# Redesigning a nanobody against Bacillus nucleoside 2-deoxyribosyltransferase

The target was nucleoside 2-deoxyribosyltransferase from Bacillus: MKFYIASSFQNRDLVRVATFLFSQNDFIQAYDWTMNEKAATFEELRYIGEEAKQGIMDADFVVMILPAGKGSHLELGMAMALNKRIYLYSPDEDIYHMDKTITYYFLPELRPFVGQLADFISFVIKCENNNVVLH

The starting nanobody, numbered sequentially rather than by an antibody scheme: QVQLVESGGALVQPGGSLRLSCAASGFTSELDQMRWYRQAPGKEREWVAGMNLVVDTTSYEDSVKGRFTISRDDARNTVYLQMNSLKPEDTAVYYCNVLAGGFYWGQGTQVTVSS

This is the structural model for those sequences.
């Protein structure tokens, strides 16, 4: 199964850890944006955007790692519109607080998780293995 | 039929303890998460604690950390909230919430902490 990880560029190292853990369990990354250099031209920005969009379209499930920026939330919107299975990782409880959360985090197609990244990855792997049986 | 039944709400003195239960029945798929919320009079419903039933991890709202403990009984498909060192500000209706292809809520159970 293919996965796409949406997050901020500042989370590059965390995303690479998650990618490694998923790859150890025979999941394939649809697009690795952590390998991108800083874009210097509008054409490079377009290319990055096209690859990210295609990565989401190719993914069987999408992972969003908080904290994340506006671009990642647009990617969340694309994943939701494409009916992807979506897992939301937060290192803290802010997603459960009314003054810090957003409405989309509570839609039924999202599976939120608060805690340690390794436990989140285990959660996703178990759900995806079980999801094959349930569908 | 899908059903969540909370129980265990009572009137207790400050510093006391209480154990809430949420029994889930009628679900055709495995439950992956269960949460406790509360709503005080005139306030919005707020999250208190959550448990991921797939990996057995827990999380807590800051004001209840160290005082409240969430746990489960697999044999009874039941989740508990052990509330210790109760304070007047813990007074609320406590709701169980389950995510299983949608949000499901129980009826609520009243907890009142008063001298």
């Amino acid at each position: 199964m293919k996965f796409y990880i949406a997050s901020s560029f500042q989370n590059r190292d965390l995303v690479r850890v998650a990618t490694f853990l998923f790859s150890q369990n025979d999941f394939i990354q649809a697009y690795d944006w952590t390998m991108n250099e800083k874009a210097a031209t509008f054409e490079e920005l377009r290319y990055i955007g096209e690859e990210a969009k295609q990565g989401i379209m190719d993914a069987d499930f999408v992972v969003m790692i908080l904290p994340a920026g506006k671009g990642s939330h647009l990617e969340l919107g694309m994943a939701m519109a494409l009916n992807k299975r979506i897992y939301l990782y937060s290192p803290d409880e802010d997603i459960y607080h009314m003054d810090k959360t957003i409405t989309y985090y509570f839609l039924p197609e999202l599976r939120p998780f608060v805690g340690q990244l390794a436990d989140f990855i285990s959660f996703v792997i178990k759900c995806e293995n079980n999801n094959v049986v349930l569908h | 039929q899908v059903q969540l039944v909370e129980s265990g709400g009572a009137l207790v003195q400050p510093g006391g303890s209480l154990r809430l239960s949420c029994a889930a029945s009628g679900f055709t798929s495995e439950l992956d998460q269960m949460r406790w919320y509360r709503q005080a009079p005139g306030k919005e419903r707020e999250w208190v604690a959550g448990m991921n039933l797939v990996v057995d991890t827990t999380s807590y709202e800051d004001s209840v950390k160290g005082r409240f403990t969430i746990s489960r009984d697999d044999a009874r498909n039941t989740v508990y909230l052990q509330m210790n060192s109760l304070k007047p500000e813990d007074t609320a209706v406590y709701y169980c919430n389950v995510l299983a292809g949608g949000f499901y809520w129980g009826q609520g159970t009243q907890v009142t902490v008063s001298s």

All structures and binding outcomes described here were computed, and none was measured in an assay.

## The CDR loops around target F113 and F123

The first variant was V55R+G101R. In CDR2, V55 lay against target F113, S122 and F123, while G101 in CDR3 just grazed target P108. After these changes, the binder was predicted to hold the target far more loosely than the starting design, which remained the incumbent. No reliable pose emerged. A long, charged arginine plausibly suited the aromatic patch poorly, but the blame could not be divided between the two changes.

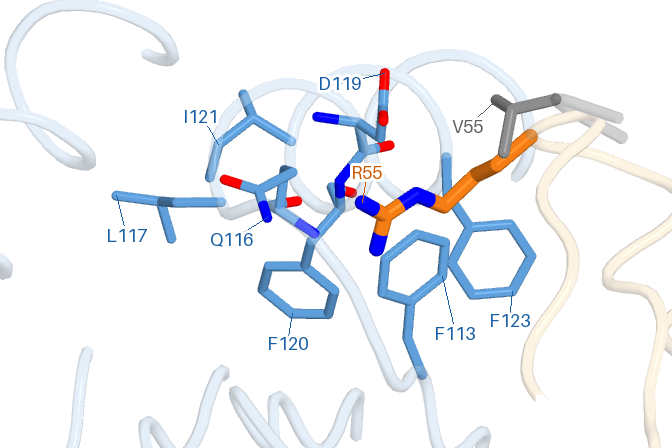
V55R laid onto the earlier pose near target F113, D119 and F123, with the old side chain gray, the new one orange and target residues blue. In every panel, a dashed line is a polar contact in that particular model; the discussion ignores those that don't recur across predictions.

V54R replaced the neighboring CDR2 valine, which touched target F123 and K126. This change was expected to weaken the complex greatly. The binder could not be placed with confidence, so I could only infer that extra length and a positive charge beside target K126 were unwelcome.

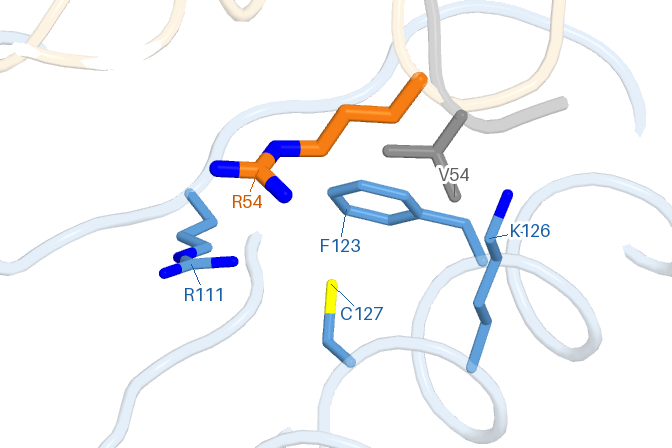
V54R with target R111, F123, K126 and C127.

D32M+N52Y altered a CDR1 aspartate that formed a salt bridge with target R111 and a CDR2 asparagine that rested on target F113 and F123. Predicted binding was far worse than the incumbent's, again without a dependable pose. Methionine could not keep the charge pair and tyrosine may have been too bulky, but neither was tested alone.

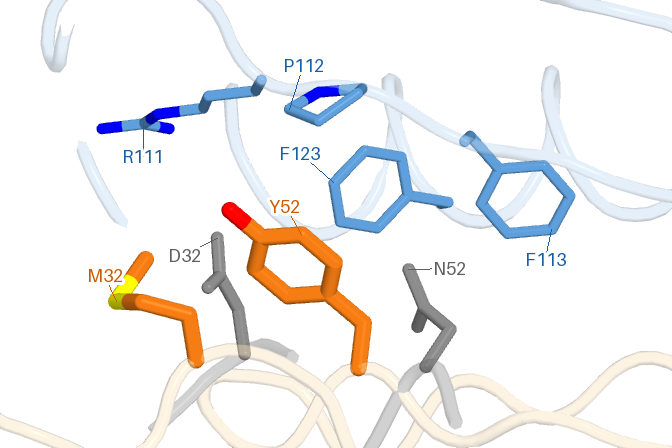
D32M+N52Y with target R111, P112, F113 and F123.

T57V+F103Y changed a CDR2 threonine lying against target D119 and a CDR3 phenylalanine lying against target F106. The modelled binder held on more tightly, and this variant became the incumbent. V57 now reached target F113 as well as D119, Y103 added target P108, and framework E61 gained a hydrogen bond to target H97. Both changes roughly preserved shape, which probably let them extend the packing without disturbing it.

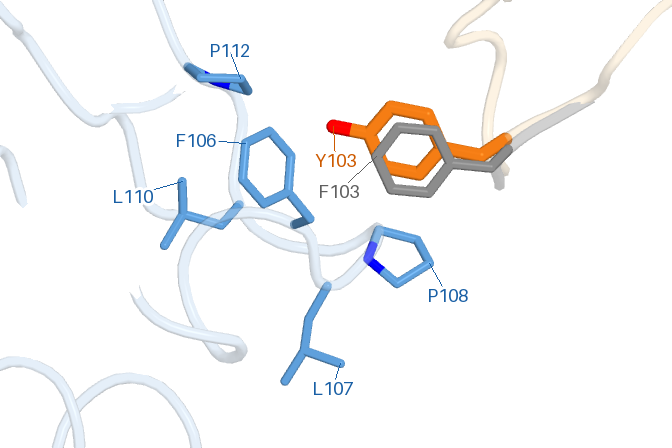
F103Y with target F106, L107, P108, L110 and P112.

N52L returned to the asparagine on target F113 and F123. It was expected to weaken the complex severely, and no trustworthy pose was found. Leucine looked a natural partner for two phenylalanines, yet both variants with a larger, more hydrophobic residue here fared badly. Perhaps the small amide fitted a tight space or supported the shape of CDR2.

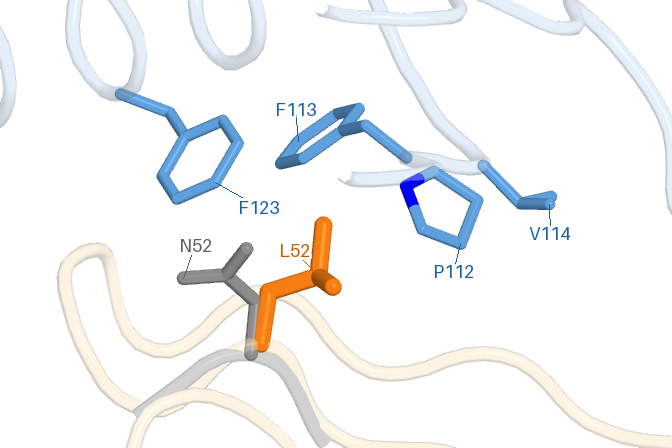
N52L laid onto the earlier pose, with target P112, F113, V114 and F123.

## CDR1 and CDR3 along target Y96 to P112

R35W replaced a CDR1 arginine that both leaned on target Y96 and hydrogen-bonded to it. Computed binding was better than the incumbent's, and the change was carried forward. Tryptophan kept both interactions and added target P112, although binder D32 lost a contact with target F123. The indole probably suited this spot because it offered a hydrogen-bond donor together with a broad face for the tyrosine and proline rings.

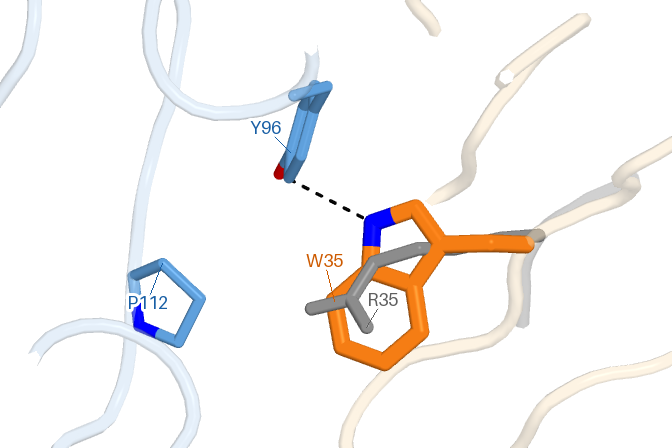
R35W with target Y96 and P112.

L99F enlarged a CDR3 leucine that sat against target P108 and R111. Afterward, the binder was predicted to hold on more loosely than the incumbent. Phenylalanine touched the same two residues, and binder Y103 even gained a hydrogen bond to the backbone of target L110, so the contacts did not explain the loss.

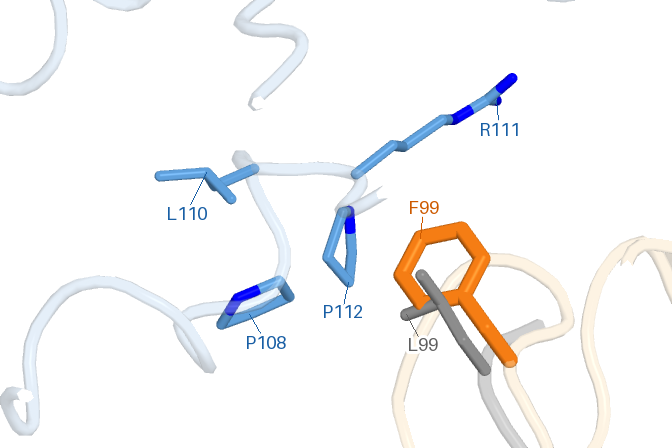
L99F with target P108, L110, R111 and P112.

Y103F removed the hydroxyl from the CDR3 tyrosine on target F106 and P108. The reversion was expected to weaken the complex, so tyrosine stayed. Phenylalanine still met both residues and added target L107, leaving no obvious cause in the contacts. The comparison did isolate a benefit of the hydroxyl in this background, whereas the contribution of T57V remained unknown.

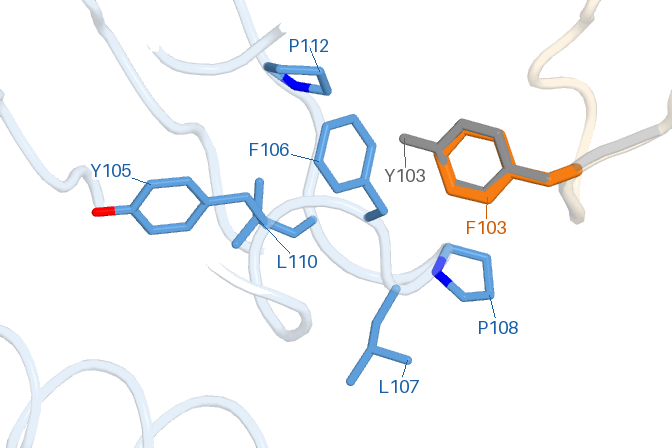
Y103F with target Y105, F106, L107 and P108.

## The target's F123 helix and the patch around V114

D32E+V54S lengthened the aspartate paired with target R111 and put serine in place of the valine now touching target F123, K126 and C127. Predicted binding was worse than the incumbent's. E32 kept the salt bridge and reached target F123. S54 retained target F123 and made a backbone hydrogen bond with K126 but gave up its other packing, and binder Q33 no longer rested on target P112. Lost nonpolar contact may have outweighed the gains, though the two changes could not be separated.

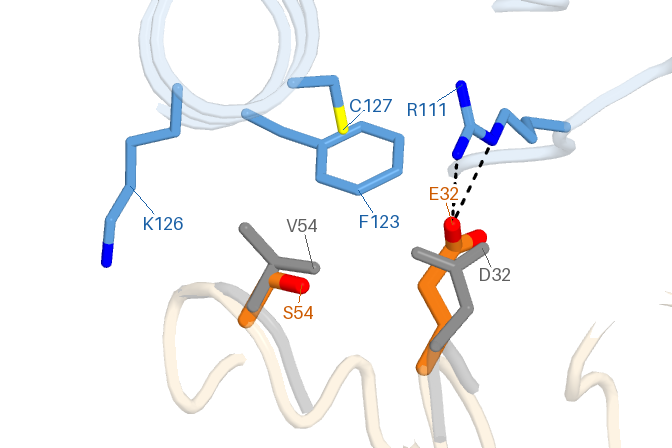
D32E+V54S with target R111, F123, K126 and C127.

S59V+G101N changed two lightly engaged residues: S59 in CDR2 brushed target E93 and Y96, and G101 brushed target P108. The binder was predicted to grip more tightly, and both changes passed into the incumbent. V59 settled against target E93 and V114, binder D32 regained target F123, and N101 still only skimmed target P108. The valine's added nonpolar surface seemed a reasonable explanation, but an effect of asparagine on the CDR3 backbone could not be excluded.

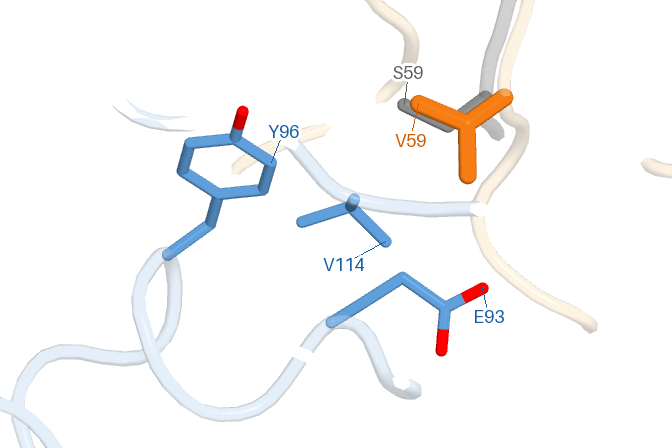
S59V with target E93, Y96 and V114.

## CDR3 and CDR1 around target P108 and R111

L99F was tried on the new incumbent, in which the leucine contacted only target R111. Here it was expected to weaken the complex greatly. F99 added target P108 and binder Y103 again bonded to the target L110 backbone, while binder V54 lost target C127. A rigid ring may have nudged the whole binder out of its preferred seating.

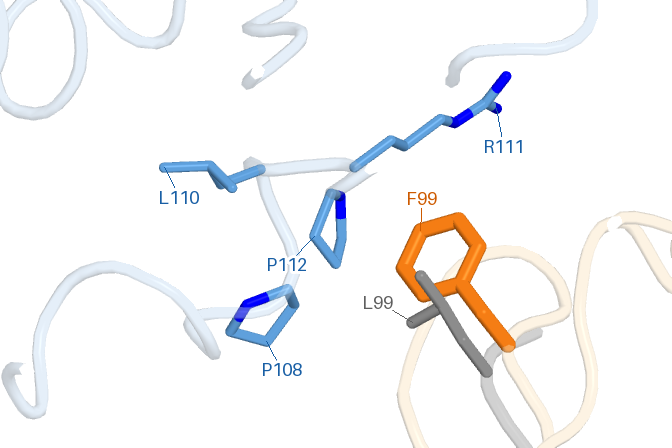
L99F beside target P108, L110, R111 and P112.

A100S added a hydroxyl to a CDR3 alanine with no lasting target contact. Computed binding was on par with that of the incumbent, which was retained. Serine found no steady partner either, consistent with a side chain that contributed little to the interface.

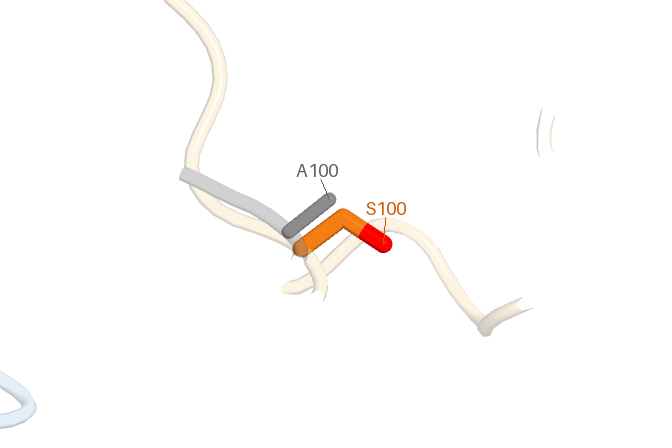
A100S, with no target residue close enough to be drawn.

W35R+L99F restored arginine in place of the tryptophan on target Y96 and P112, and changed the leucine on target R111. The modelled binder held on far more loosely than the incumbent. R35 kept its interactions with target Y96 but not P112, and F99 touched target P108 and R111. Elsewhere, binder D32 lost target F123 and binder Y103 lost target P108. Given the earlier single changes, both probably contributed.

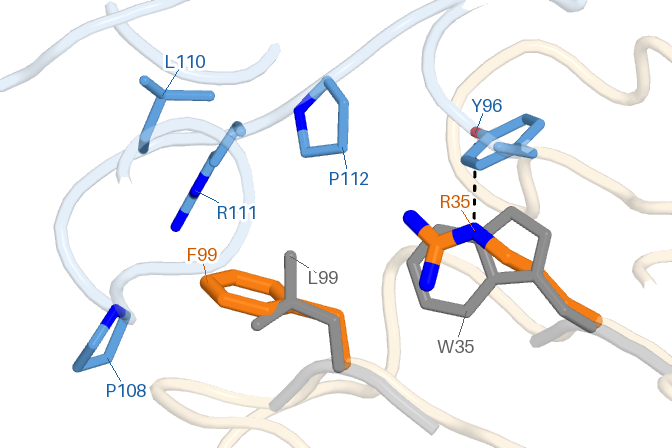
W35R+L99F with target Y96, P108, R111 and P112.

E30I+L99F combined a change at a CDR1 glutamate lacking any steady target contact with the same replacement of the leucine on target R111. The pair was expected to weaken the complex. I30 stayed unengaged, F99 added target P108, and binder V54 again lost target C127. The resemblance to L99F alone suggested that the phenylalanine was the main liability.

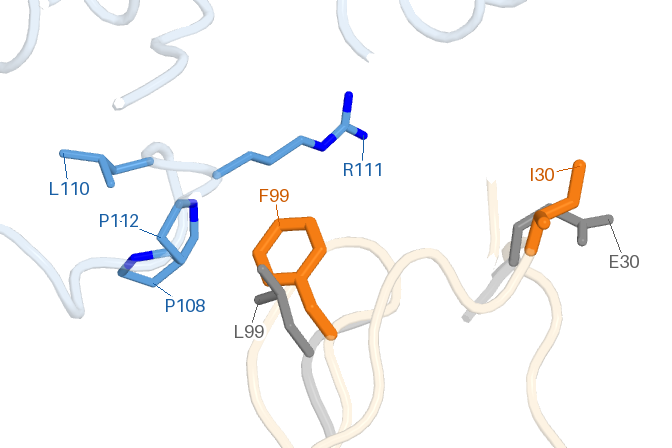
E30I+L99F with target P108, L110, R111 and P112.

L31S+W35R changed a CDR1 leucine that had no persistent target partner, along with the tryptophan on target Y96 and P112. Predicted binding was worse than the incumbent's. S31 made no steady contact, and R35 held target Y96 but gave up P112. Binder A100 gained a backbone hydrogen bond to target R111, while binder V54 lost target C127. This fitted a preference for tryptophan at 35, although L31 might also have supported its own loop.

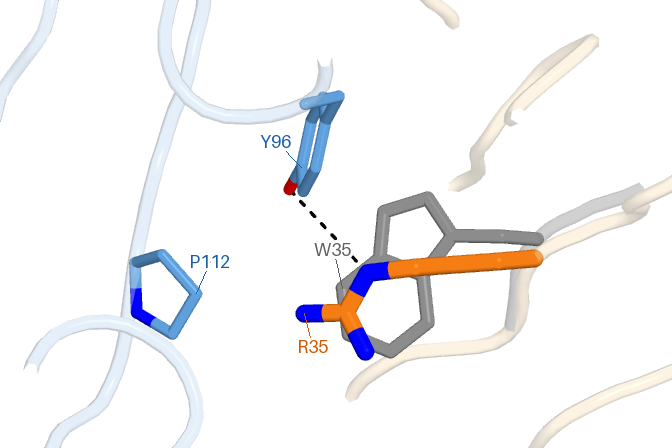
W35R with target Y96 and P112.

Y103L exchanged the aromatic ring on target F106 and P108 for a branched aliphatic side chain. The binder was then predicted to hold on far more loosely than the incumbent. Leucine made only glancing contact with either residue, probably because it lacked the reach and flat face of a ring.

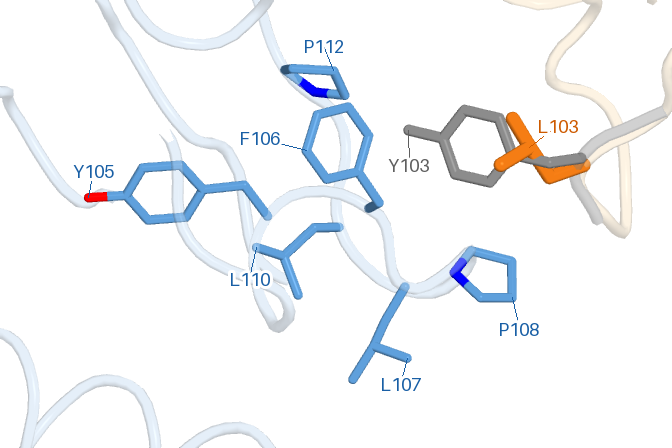
Y103L with target Y105, F106, L107 and P108.

L31S+L99F replaced two leucines, the unengaged one in CDR1 and the one against target R111. These changes were expected to weaken the complex greatly. S31 remained without a partner, and F99 touched target P108 instead of R111. Binder Y103 lost its packing against target F106 and P108, and binder W35 lost target P112. A new salt bridge from binder K65 to target E93 and a hydrogen bond from Y103 to the target F106 backbone apparently could not make up for the disrupted ring contacts.

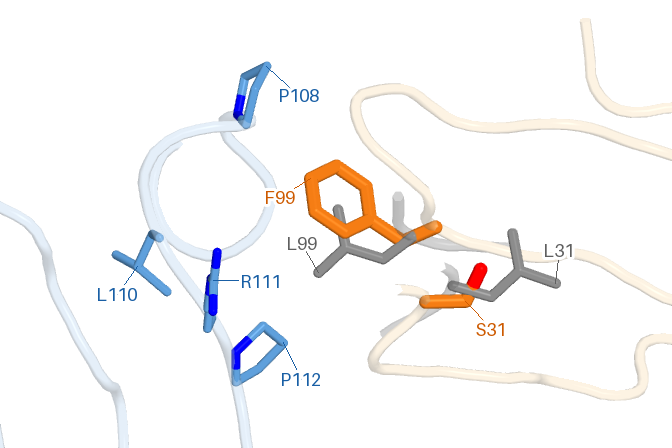
L31S+L99F with target P108, L110, R111 and P112.

D32Y+N101K replaced the aspartate that paired with target R111 and touched F123, together with the asparagine skimming target P108. Computed binding was far worse than the incumbent's. Y32 hydrogen-bonded to target R111 and lay against it and C127, but the salt bridge was gone, and K101 had no steady contact. Losing the charge pair was a plausible cause, although the added lysine could also have mattered.

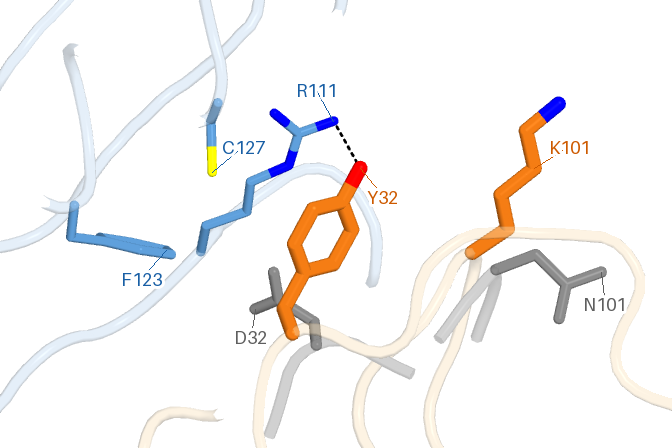
D32Y+N101K with target R111, F123 and C127.

## The interface as a whole

The best design carried R35W+T57V+S59V+G101N+F103Y: QVQLVESGGALVQPGGSLRLSCAASGFTSELDQMWWYRQAPGKEREWVAGMNLVVDVTVYEDSVKGRFTISRDDARNTVYLQMNSLKPEDTAVYYCNVLANGYYWGQGTQVTVSS

It was predicted to bind far better than the starting nanobody, though its interface was modelled with only moderate confidence.

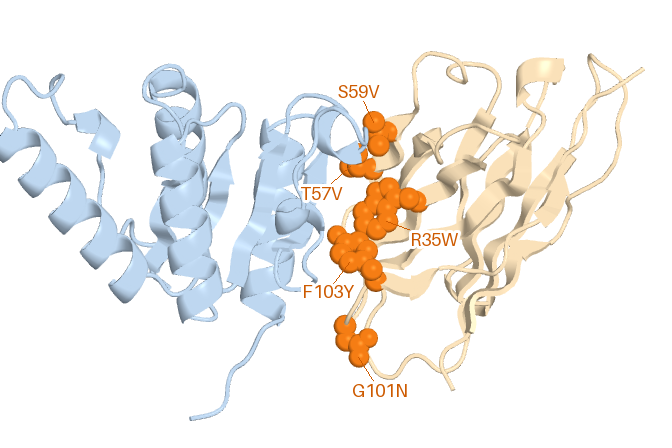
The whole final complex, with the target pale blue, the binder pale orange and side chains that differ from the start as orange spheres.

The predictions favored a binder that met this target's exposed rings with two aromatic side chains: tryptophan at 35 against target Y96 and P112, and tyrosine at 103 against target F106 and P108. In CDR2 they favored compact residues, with asparagine at 52 and valines at 54, 55, 57 and 59 covering target F113, V114 and the helix around F123. Aspartate at 32 supplied the charge partner for target R111, with leucine at 99 alongside. Binder Q33, bonded to the target P112 backbone, and framework W47, against target E93 and Y96, completed the interface but were never varied. The changes at 57, 59 and 101 were supported only as members of pairs.

The predictions argued against arginine at 54, larger hydrophobic residues at 52, phenylalanine at 99 and loss of the ring at 35 or 103. Less directly, paired changes also argued against arginine at 55 and removal of the acid at 32. Extra hydrogen bonds or contacts did not rescue variants that disturbed the existing packing.